# Redesigning a minibinder against an Ignavibacteria mRNA interferase

The target was an mRNA interferase from Ignavibacteria.

Target sequence: MSSSKIYPKQCEIWKINLDPTLGSEMKKTRPVIIISNSIVNKSSLRIVVPLTGYKPDDDQWDWKIKITPDNINGLTKDSVVDALNIRSVSLDRFQQKLGVISVDKLLEIQNAVTMIIEEI

Starting binder sequence: SQLDELERLFDEAVARAETPAGRISADFLRKSLAQARETGDDERALAFMRRQVELQGPYLSREVFERAMAIIDER

Co-folded model of the target and the binder:
Amino acid sequence: MSSSKIYPKQCEIWKINLDPTLGSEMKKTRPVIIISNSIVNKSSLRIVVPLTGYKPDDDQWDWKIKITPDNINGLTKDSVVDALNIRSVSLDRFQQKLGVISVDKLLEIQNAVTMIIEEI
Amino acid sequence: SQLDELERLFDEAVARAETPAGRISADFLRKSLAQARETGDDERALAFMRRQVELQGPYLSREVFERAMAIIDER
């Protein structure tokens, strides 16, 4: 009953299970960065951006943010956030904390989200 | 033009930034300006840039912030 007492926080990177109830397909996991703040994180939801493998052509998009492995983020390869993949996820999907990003990297991601949603 | 002045200011701010947050914010403003120019409407682009400069205010040096607002308010 208390095994669900994780508290994923802003800037943390977690492996999450993205599989819905589609048959027996349940092993798809992806690293995500939590960007939602401490106020809204009191709920059972988190706003996240998924990570994928970095490709050089990602650099042409101003809302894609490269994340290079470092001593605190737990990543093993160059990765990229695409702000267009922002989503809300349940705490039930969270499996394993990988590490954290810096507040400077969070600012880059916040700016990428702002860029794609701000009225012009 | 005011937009050309802002572009030069933000290019300078990126090059001379003394903190990571300052550089990240100036770079965001430079990219936001490029996006705003695509509207082809200078008044709308300046109004948009005012909102972006205000959003980034906590991260910009006072000098960069004040110069940006002065350029935007040239009228």
């Amino acid at each position: 009953m208390s095994s669900s007492k994780i508290y994923p926080k802003q800037c943390e990177i977690w492996k999450i299970n993205l599989d819905p109830t589609l048959g027996s397909e349940m092993k798809k996991t992806r690293p995500v960065i939590i960007i939602s703040n401490s106020i809204v994180n009191k709920s059972s939801l988190r706003i996240v951006v998924p990570l994928t493998g970095y490709k050089p052509d990602d650099d042409q998009w101003d809302w894609k943010i490269k994340i290079t492995p470092d001593n605190i983020n737990g990543l093993t390869k160059d990765s990229v956030v695409d702000a267009l993949n922002i989503r809300s996820v349940s705490l039930d999907r969270f499996q394993q904390k990988l590490g954290v990003i810096s507040v400077d990297k969070l600012l880059e991601i916040q700016n990428a989200v702002t860029m794609i949603i701000e009225e012009i | 033009s005011q937009l050309d002045e802002l572009e030069r200011l933000f290019d300078e701010a990126v090059a001379r930034a003394e903190t990571p947050a300052g550089r990240i914010s100036a770079d965001f403003l430079r990219k936001s300006l490029a996006q705003a120019r695509e509207t082809g409407d200078d008044e709308r682009a300046l109004a948009f840039m005012r909102r972006q400069v205000e959003l980034q205010g906590p991260y910009l040096s006072r000098e960069v912030f004040e110069r940006a607002m002065a350029i935007i308010d040239e009228r």

All structures and binding effects described here were computed, and none should be taken as an experimental finding.

## Helix 3 and the target's acidic tail

In round 1, R51P+Y59D was predicted to reduce affinity sharply compared with the starting binder, which remained the working design. On binder helix 3, Arg51 had formed a salt bridge with target Glu118 and a hydrogen bond to the Glu119 backbone, while Tyr59 lay against target Leu107. The variant could not be placed reliably. Proline probably disturbed the helix as well as removing the charge, and aspartate is a poor partner for leucine.

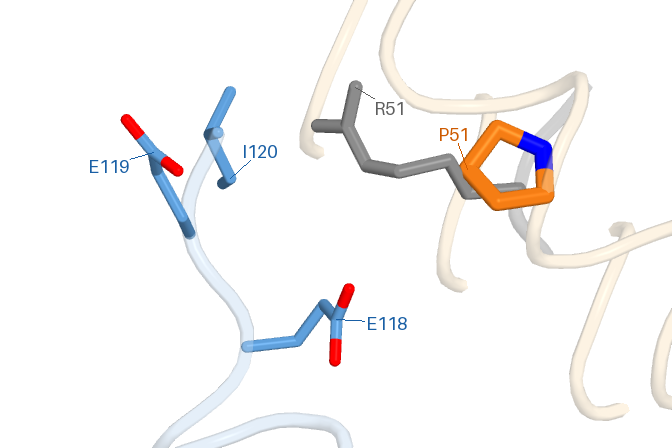
R51P laid onto the earlier design's pose, with the old side chain gray, the new one orange and target Glu118, Glu119 and Ile120 blue. Dashes in these pictures mark polar contacts in a single prediction; the text goes by what most predictions agree on, which may be fewer bonds.

Round 2 tried Q52H+L55R, which gave tighter predicted binding and became the working design. Both original helix 3 residues had only grazed the target. Now His52 rested against target Glu118 and Arg55 formed a salt bridge with it. Binder Phe48 lost its contact with that glutamate, while binder Thr39 reached target Ile120. Another positive charge beside the acidic tail was a plausible source of the gain, though the two changes were not separated.

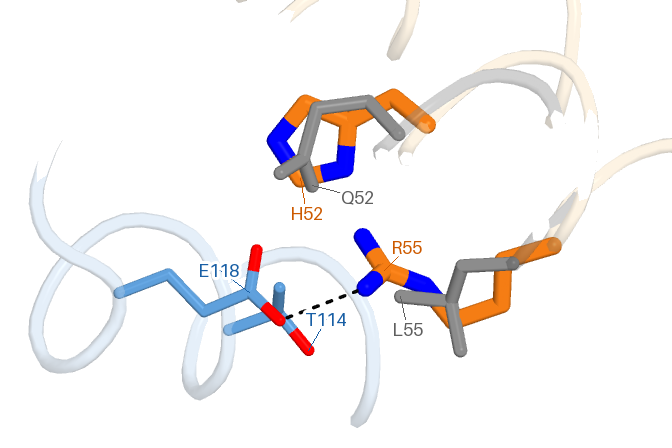
Q52H+L55R beside target Thr114 and Glu118.

## The face of helix 2

The complex bearing I24L+F28V, in round 3, was predicted to be much looser than that of the working design. On binder helix 2, Ile24 had fitted against target Asp104, Leu107 and Glu108, and Phe28 against target Asn111 and Met115. No dependable binding arrangement emerged. Both replacements were still hydrophobic, which suggested that shape and reach mattered along this target helix.

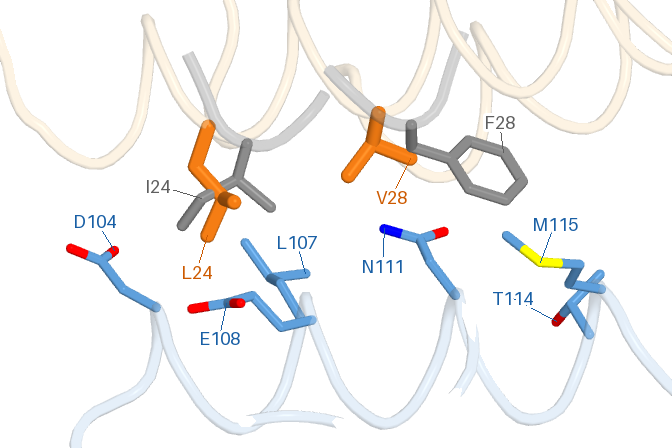
I24L+F28V with target Asp104, Leu107, Glu108, Asn111, Thr114 and Met115.

In round 4, K31R+R55Y was predicted to lower affinity greatly. Binder Arg31 turned a simple contact with target Asp62 into a salt bridge, and binder His52 gained a hydrogen bond to target Glu118. Tyr55, however, made no lasting contact where arginine had paired with Glu118. The new charge pair apparently could not replace the old one.

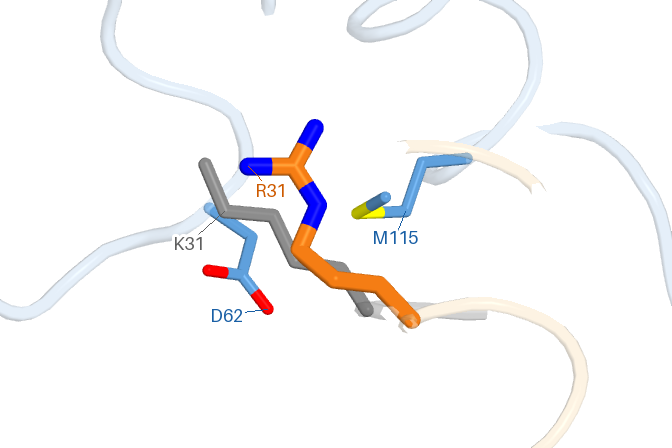
K31R near target Asp62 and Met115.

## Around the target's terminal isoleucine

With S32Y+R44V, in round 5, modelled binding was weaker than for the working design. Binder Ser32 had only brushed target Met115, whereas tyrosine packed against it and hydrogen-bonded to the target's Thr114 backbone. On helix 3, Val44 gave up arginine's packing and backbone hydrogen bond with target Ile120. Binder Thr39, Phe48 and Arg51 also lost contacts with the tail, so a poorer hold there may have outweighed the gains.

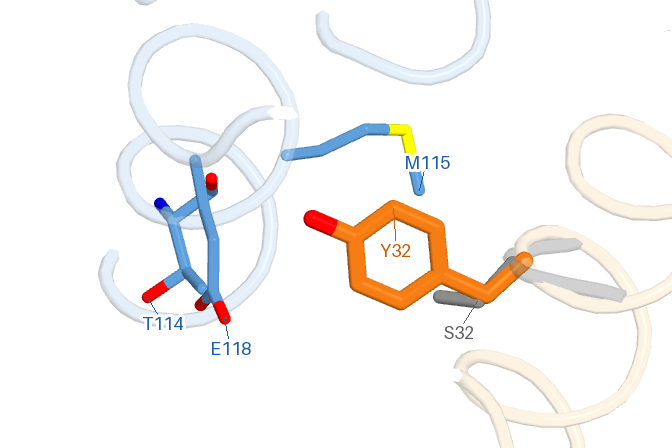
S32Y with target Thr114, Met115 and Glu118.

In round 6, the complex bearing A47R+F48Y was predicted to be tighter, and both helix 3 changes were kept. Tyr48 retained phenylalanine's contacts with target Glu119 and Ile120 and added Glu118, while binder Gln35 settled against target Met115. Binder position 47 had no stable contact before or after. Broader coverage of the tail could have helped, as could longer-range attraction between the new arginine and the target's acidic groups.

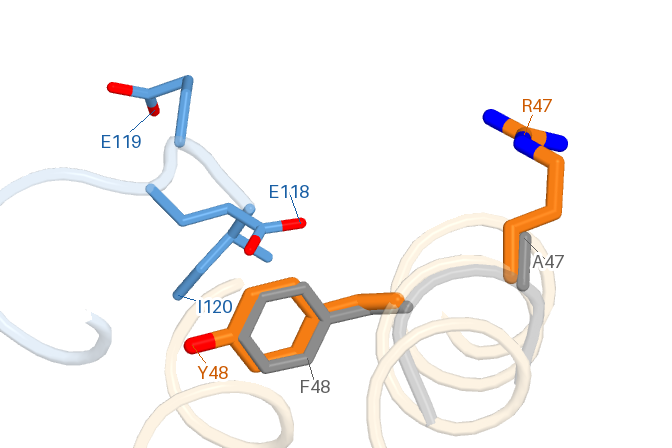
A47R+F48Y with target Glu118, Glu119 and Ile120.

## Charged positions on helices 2 and 3

Round 7's K31E+R55V, compared with the new working design, was predicted to cut affinity severely. Binder Lys31 had lain against target Asp62, and binder Arg55 had paired with target Glu118. The variant had no trustworthy placement, perhaps because it put an acid beside Asp62 while taking a positive partner from Glu118.

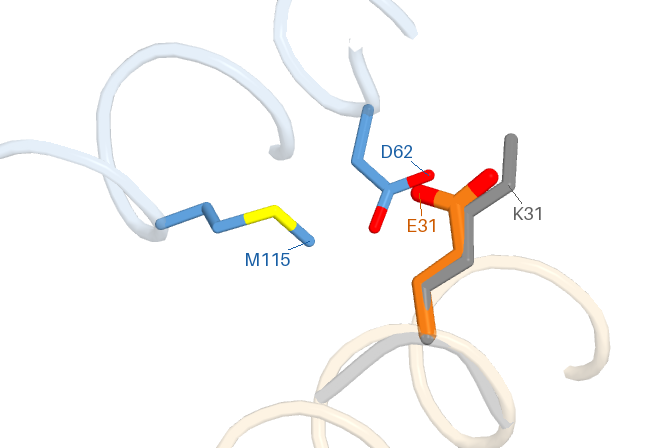
K31E laid onto the earlier design's pose, near target Asp62 and Met115.

Round 8 brought A21R+R55K, and the binder was expected to hold less tightly. Early in helix 2, Arg21 replaced alanine's marginal contacts with a salt bridge to target Asp104 and packing against Leu107. Binder Lys55 preserved the salt bridge to target Glu118. The contacts did not explain the decline.

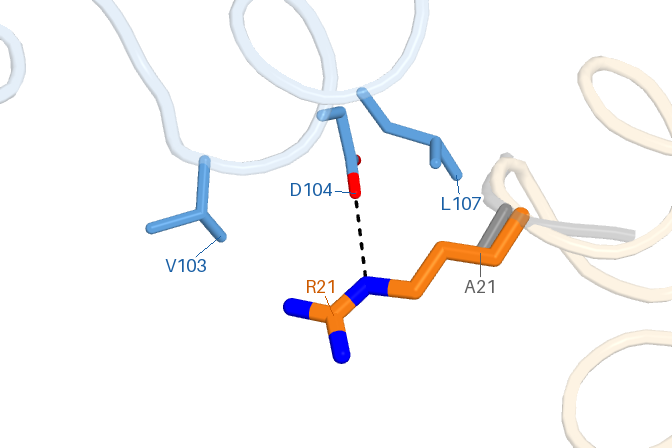
A21R beside target Val103, Asp104 and Leu107.

The complex with Y48F+R51I, in round 9, was modelled as looser. Binder Ile51 lost both the salt bridge to target Glu118 and the hydrogen bond to the Glu119 backbone, and the ring at position 48 now touched only target Ile120. Binder His52 gained a hydrogen bond to Glu118, but removing two polar groups probably left helix 3 less suited to the charged tail.

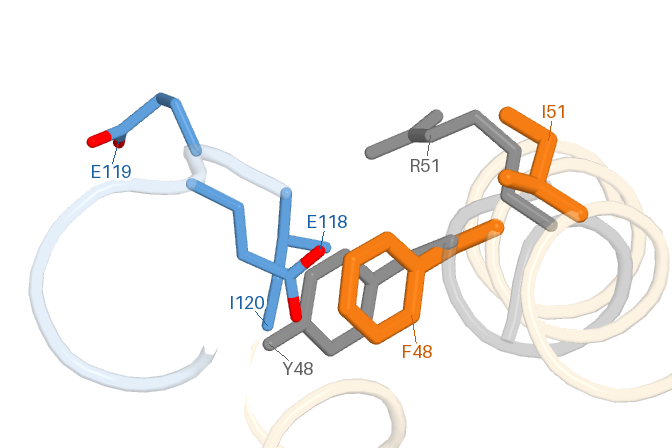
Y48F+R51I with target Glu118, Glu119 and Ile120.

In round 10, Q35R+Y48R was predicted to reduce affinity. Binder Arg35 stayed against target Met115 and added a salt bridge to Asp62. Of tyrosine's partners, though, Arg48 kept only target Ile120, and binder Thr39, Arg44 and Arg51 each lost a contact with the tail. Positive charge alone seemed a poor substitute for an aromatic ring there.

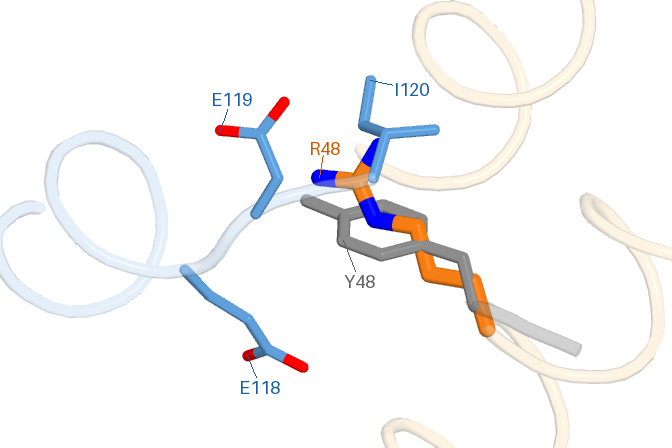
Y48R beside target Glu118, Glu119 and Ile120.

With S32R+R55D, in round 11, computed binding was far weaker. Unlike the small serine, binder Arg32 packed against target Met115 and formed a salt bridge with Glu118, and binder Lys31 also paired with target Asp62. Asp55 made no stable contact, and binder Gln35, Arg44 and Tyr48 lost some packing. Reversing the charge at position 55 probably repelled Glu118, and an arginine reaching from helix 2 did not rescue the variant.

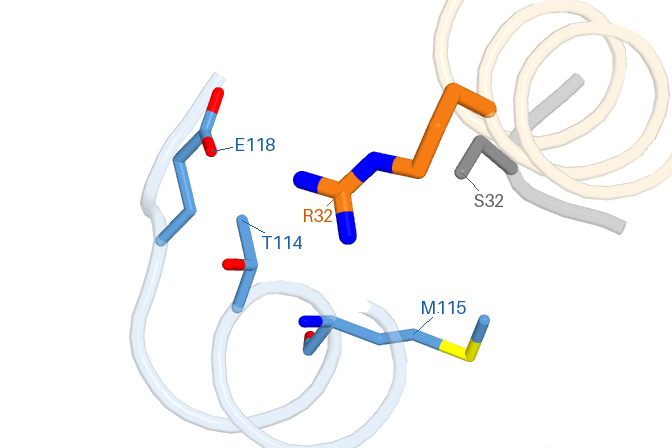
S32R with target Thr114, Met115 and Glu118.

## Between target Asp62 and Met115

In round 12, the complex bearing Q35R+R55F was predicted to be looser. This time binder Arg35 simply kept glutamine's contact with target Met115, without bridging to Asp62. Binder Phe55 only skimmed target Asn111. The lost salt bridge to target Glu118 was the likeliest cost, even though binder His52 again hydrogen-bonded to that glutamate.

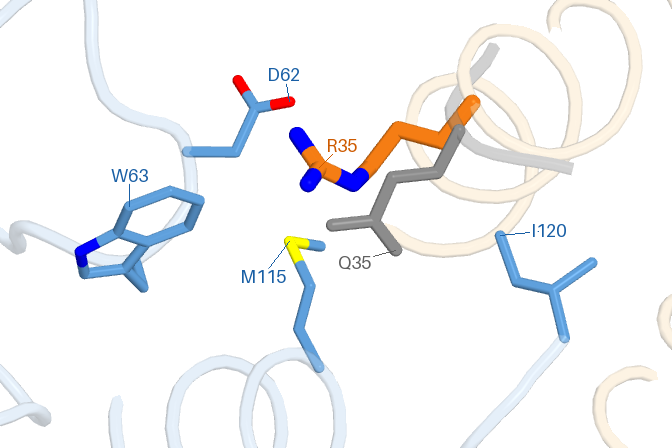
Q35R among target Asp62, Trp63, Met115 and Ile120.

Round 13's Q35H+E54L was predicted to enhance affinity, and the pair joined the working design. Binder His35 stayed against target Met115 and added a hydrogen bond to Asp62, a reasonable use of a ring offering both a flat face and polar nitrogens. Position 54 on binder helix 3 made no lasting contact either way. Leucine there might still have helped by favoring the helix or removing a negative charge.

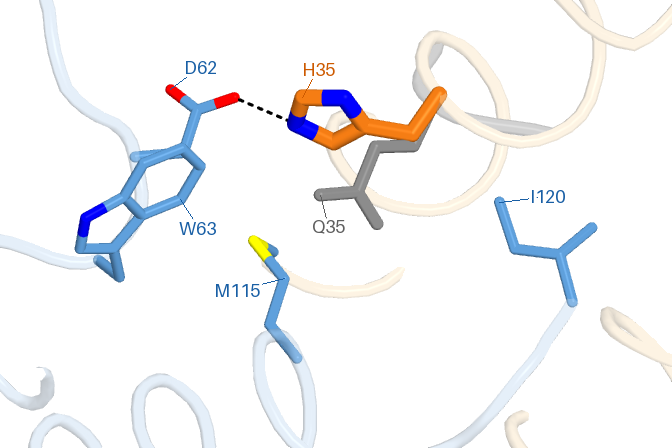
Q35H among target Asp62, Trp63, Met115 and Ile120.

## The surface at target Asn111 and Met115

With F28Y+R55L, in round 14, predicted binding was weaker than for the updated working design. Binder Tyr28 touched target Asn111 and Met115 just as phenylalanine had. Returning binder position 55 to leucine removed the salt bridge to target Glu118 and most of the contact with Thr114, and binder Tyr48 also slipped off Glu118. This pointed toward position 55, without excluding a cost from the new hydroxyl.

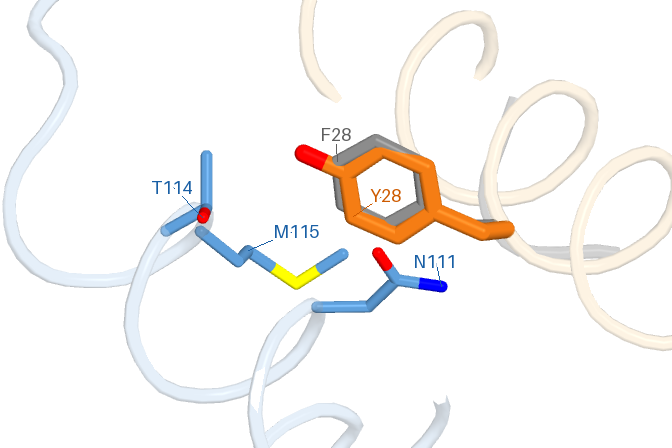
F28Y with target Asn111, Thr114 and Met115.

The complex bearing F28Q+K31R, in round 15, was expected to be much looser. Binder Phe28 had covered target Asn111 and Met115, with binder Lys31 against target Asp62. The variant's position was too uncertain to read new contacts, but a flexible, polar glutamine would plausibly cover methionine less well than a ring.

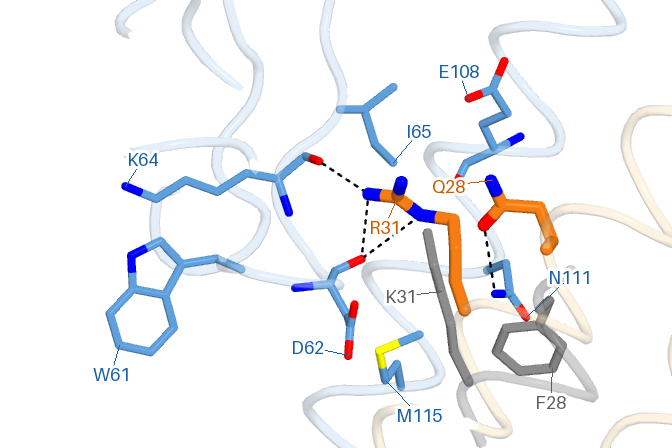
F28Q+K31R with nearby target residues, including Asp62, Asn111 and Met115.

In round 16, F28V+Y48F was predicted to reduce affinity steeply. Binder Val28 still reached target Asn111 but lost Met115, whereas binder Phe48 kept all of tyrosine's packing partners on the tail. Together with round 3, this suggested that valine was too short at position 28, although it was never tested alone.

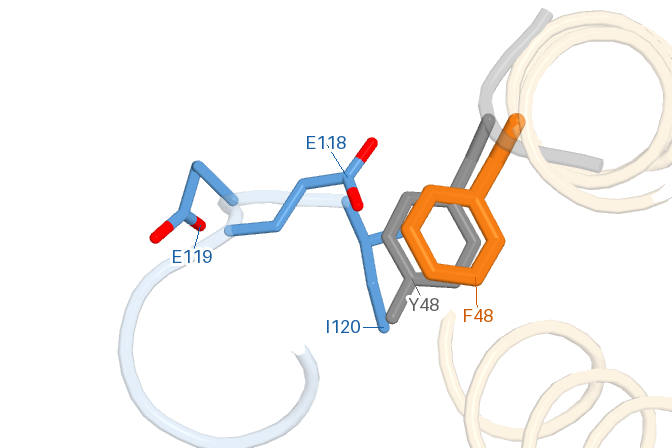
Y48F beside target Glu118, Glu119 and Ile120.

## Toward the two ends of helix 2

Round 17 tried A21Q+A36H, and the binder was predicted to hold more loosely. Both alanines had scarcely met the target. Gln21 now hydrogen-bonded to target Asp104, while His36 hydrogen-bonded to target Glu118 and lay against Ile120. Binder Arg44 and Tyr48 both lost Ile120, and Tyr48 traded its packing on target Glu118 for a hydrogen bond to Glu119. The larger histidine may have drawn the tail out of a better arrangement.

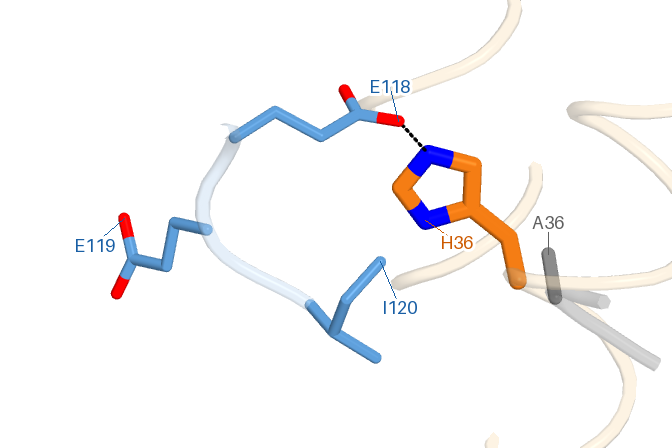
A36H with target Glu118, Glu119 and Ile120.

## The whole interface

The best design was the one from round 13, carrying Q35H+A47R+F48Y+Q52H+E54L+L55R. Its predicted binding was far better than that of the starting binder, and its interface was modelled with confidence.

Final binder sequence: SQLDELERLFDEAVARAETPAGRISADFLRKSLAHARETGDDERALRYMRRHVLRQGPYLSREVFERAMAIIDER

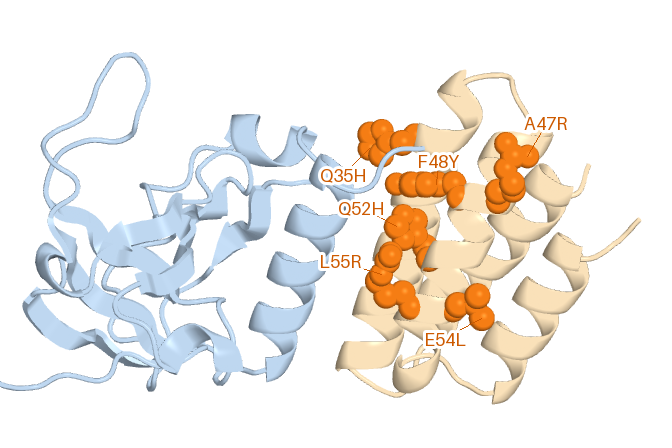
The final complex, with the target pale blue, the binder pale orange and side chains that differ from the start as orange spheres.

The predictions favored a binder that surrounded the target's acidic tail with positive and aromatic side chains. Binder Arg51 and Arg55 paired with target Glu118, with binder His52 alongside. Binder Arg44 paired with target Glu119 and, with binder Thr39, held target Ile120, while binder Tyr48 lay along the tail.

Against the target's helix, the favored design used well-fitted hydrophobic residues: binder Ile24 and Tyr59 at target Leu107, and binder Phe28 across target Asn111 and Met115. Binder Pro20 and Gln56 met target Asp104 and Asn111 respectively. Target Asp62 was matched by binder Lys31 and a hydrogen-bonding His35.

Because changes came in pairs, individual preferences remained inferences. Still, every variant that replaced binder Arg55, Arg51 or Phe28 fared worse, even with lysine at 55 or tyrosine at 28. The predictions also argued against acids facing target Asp62 or Glu118, proline within helix 3, and new contacts gained at the expense of the existing hold on the tail.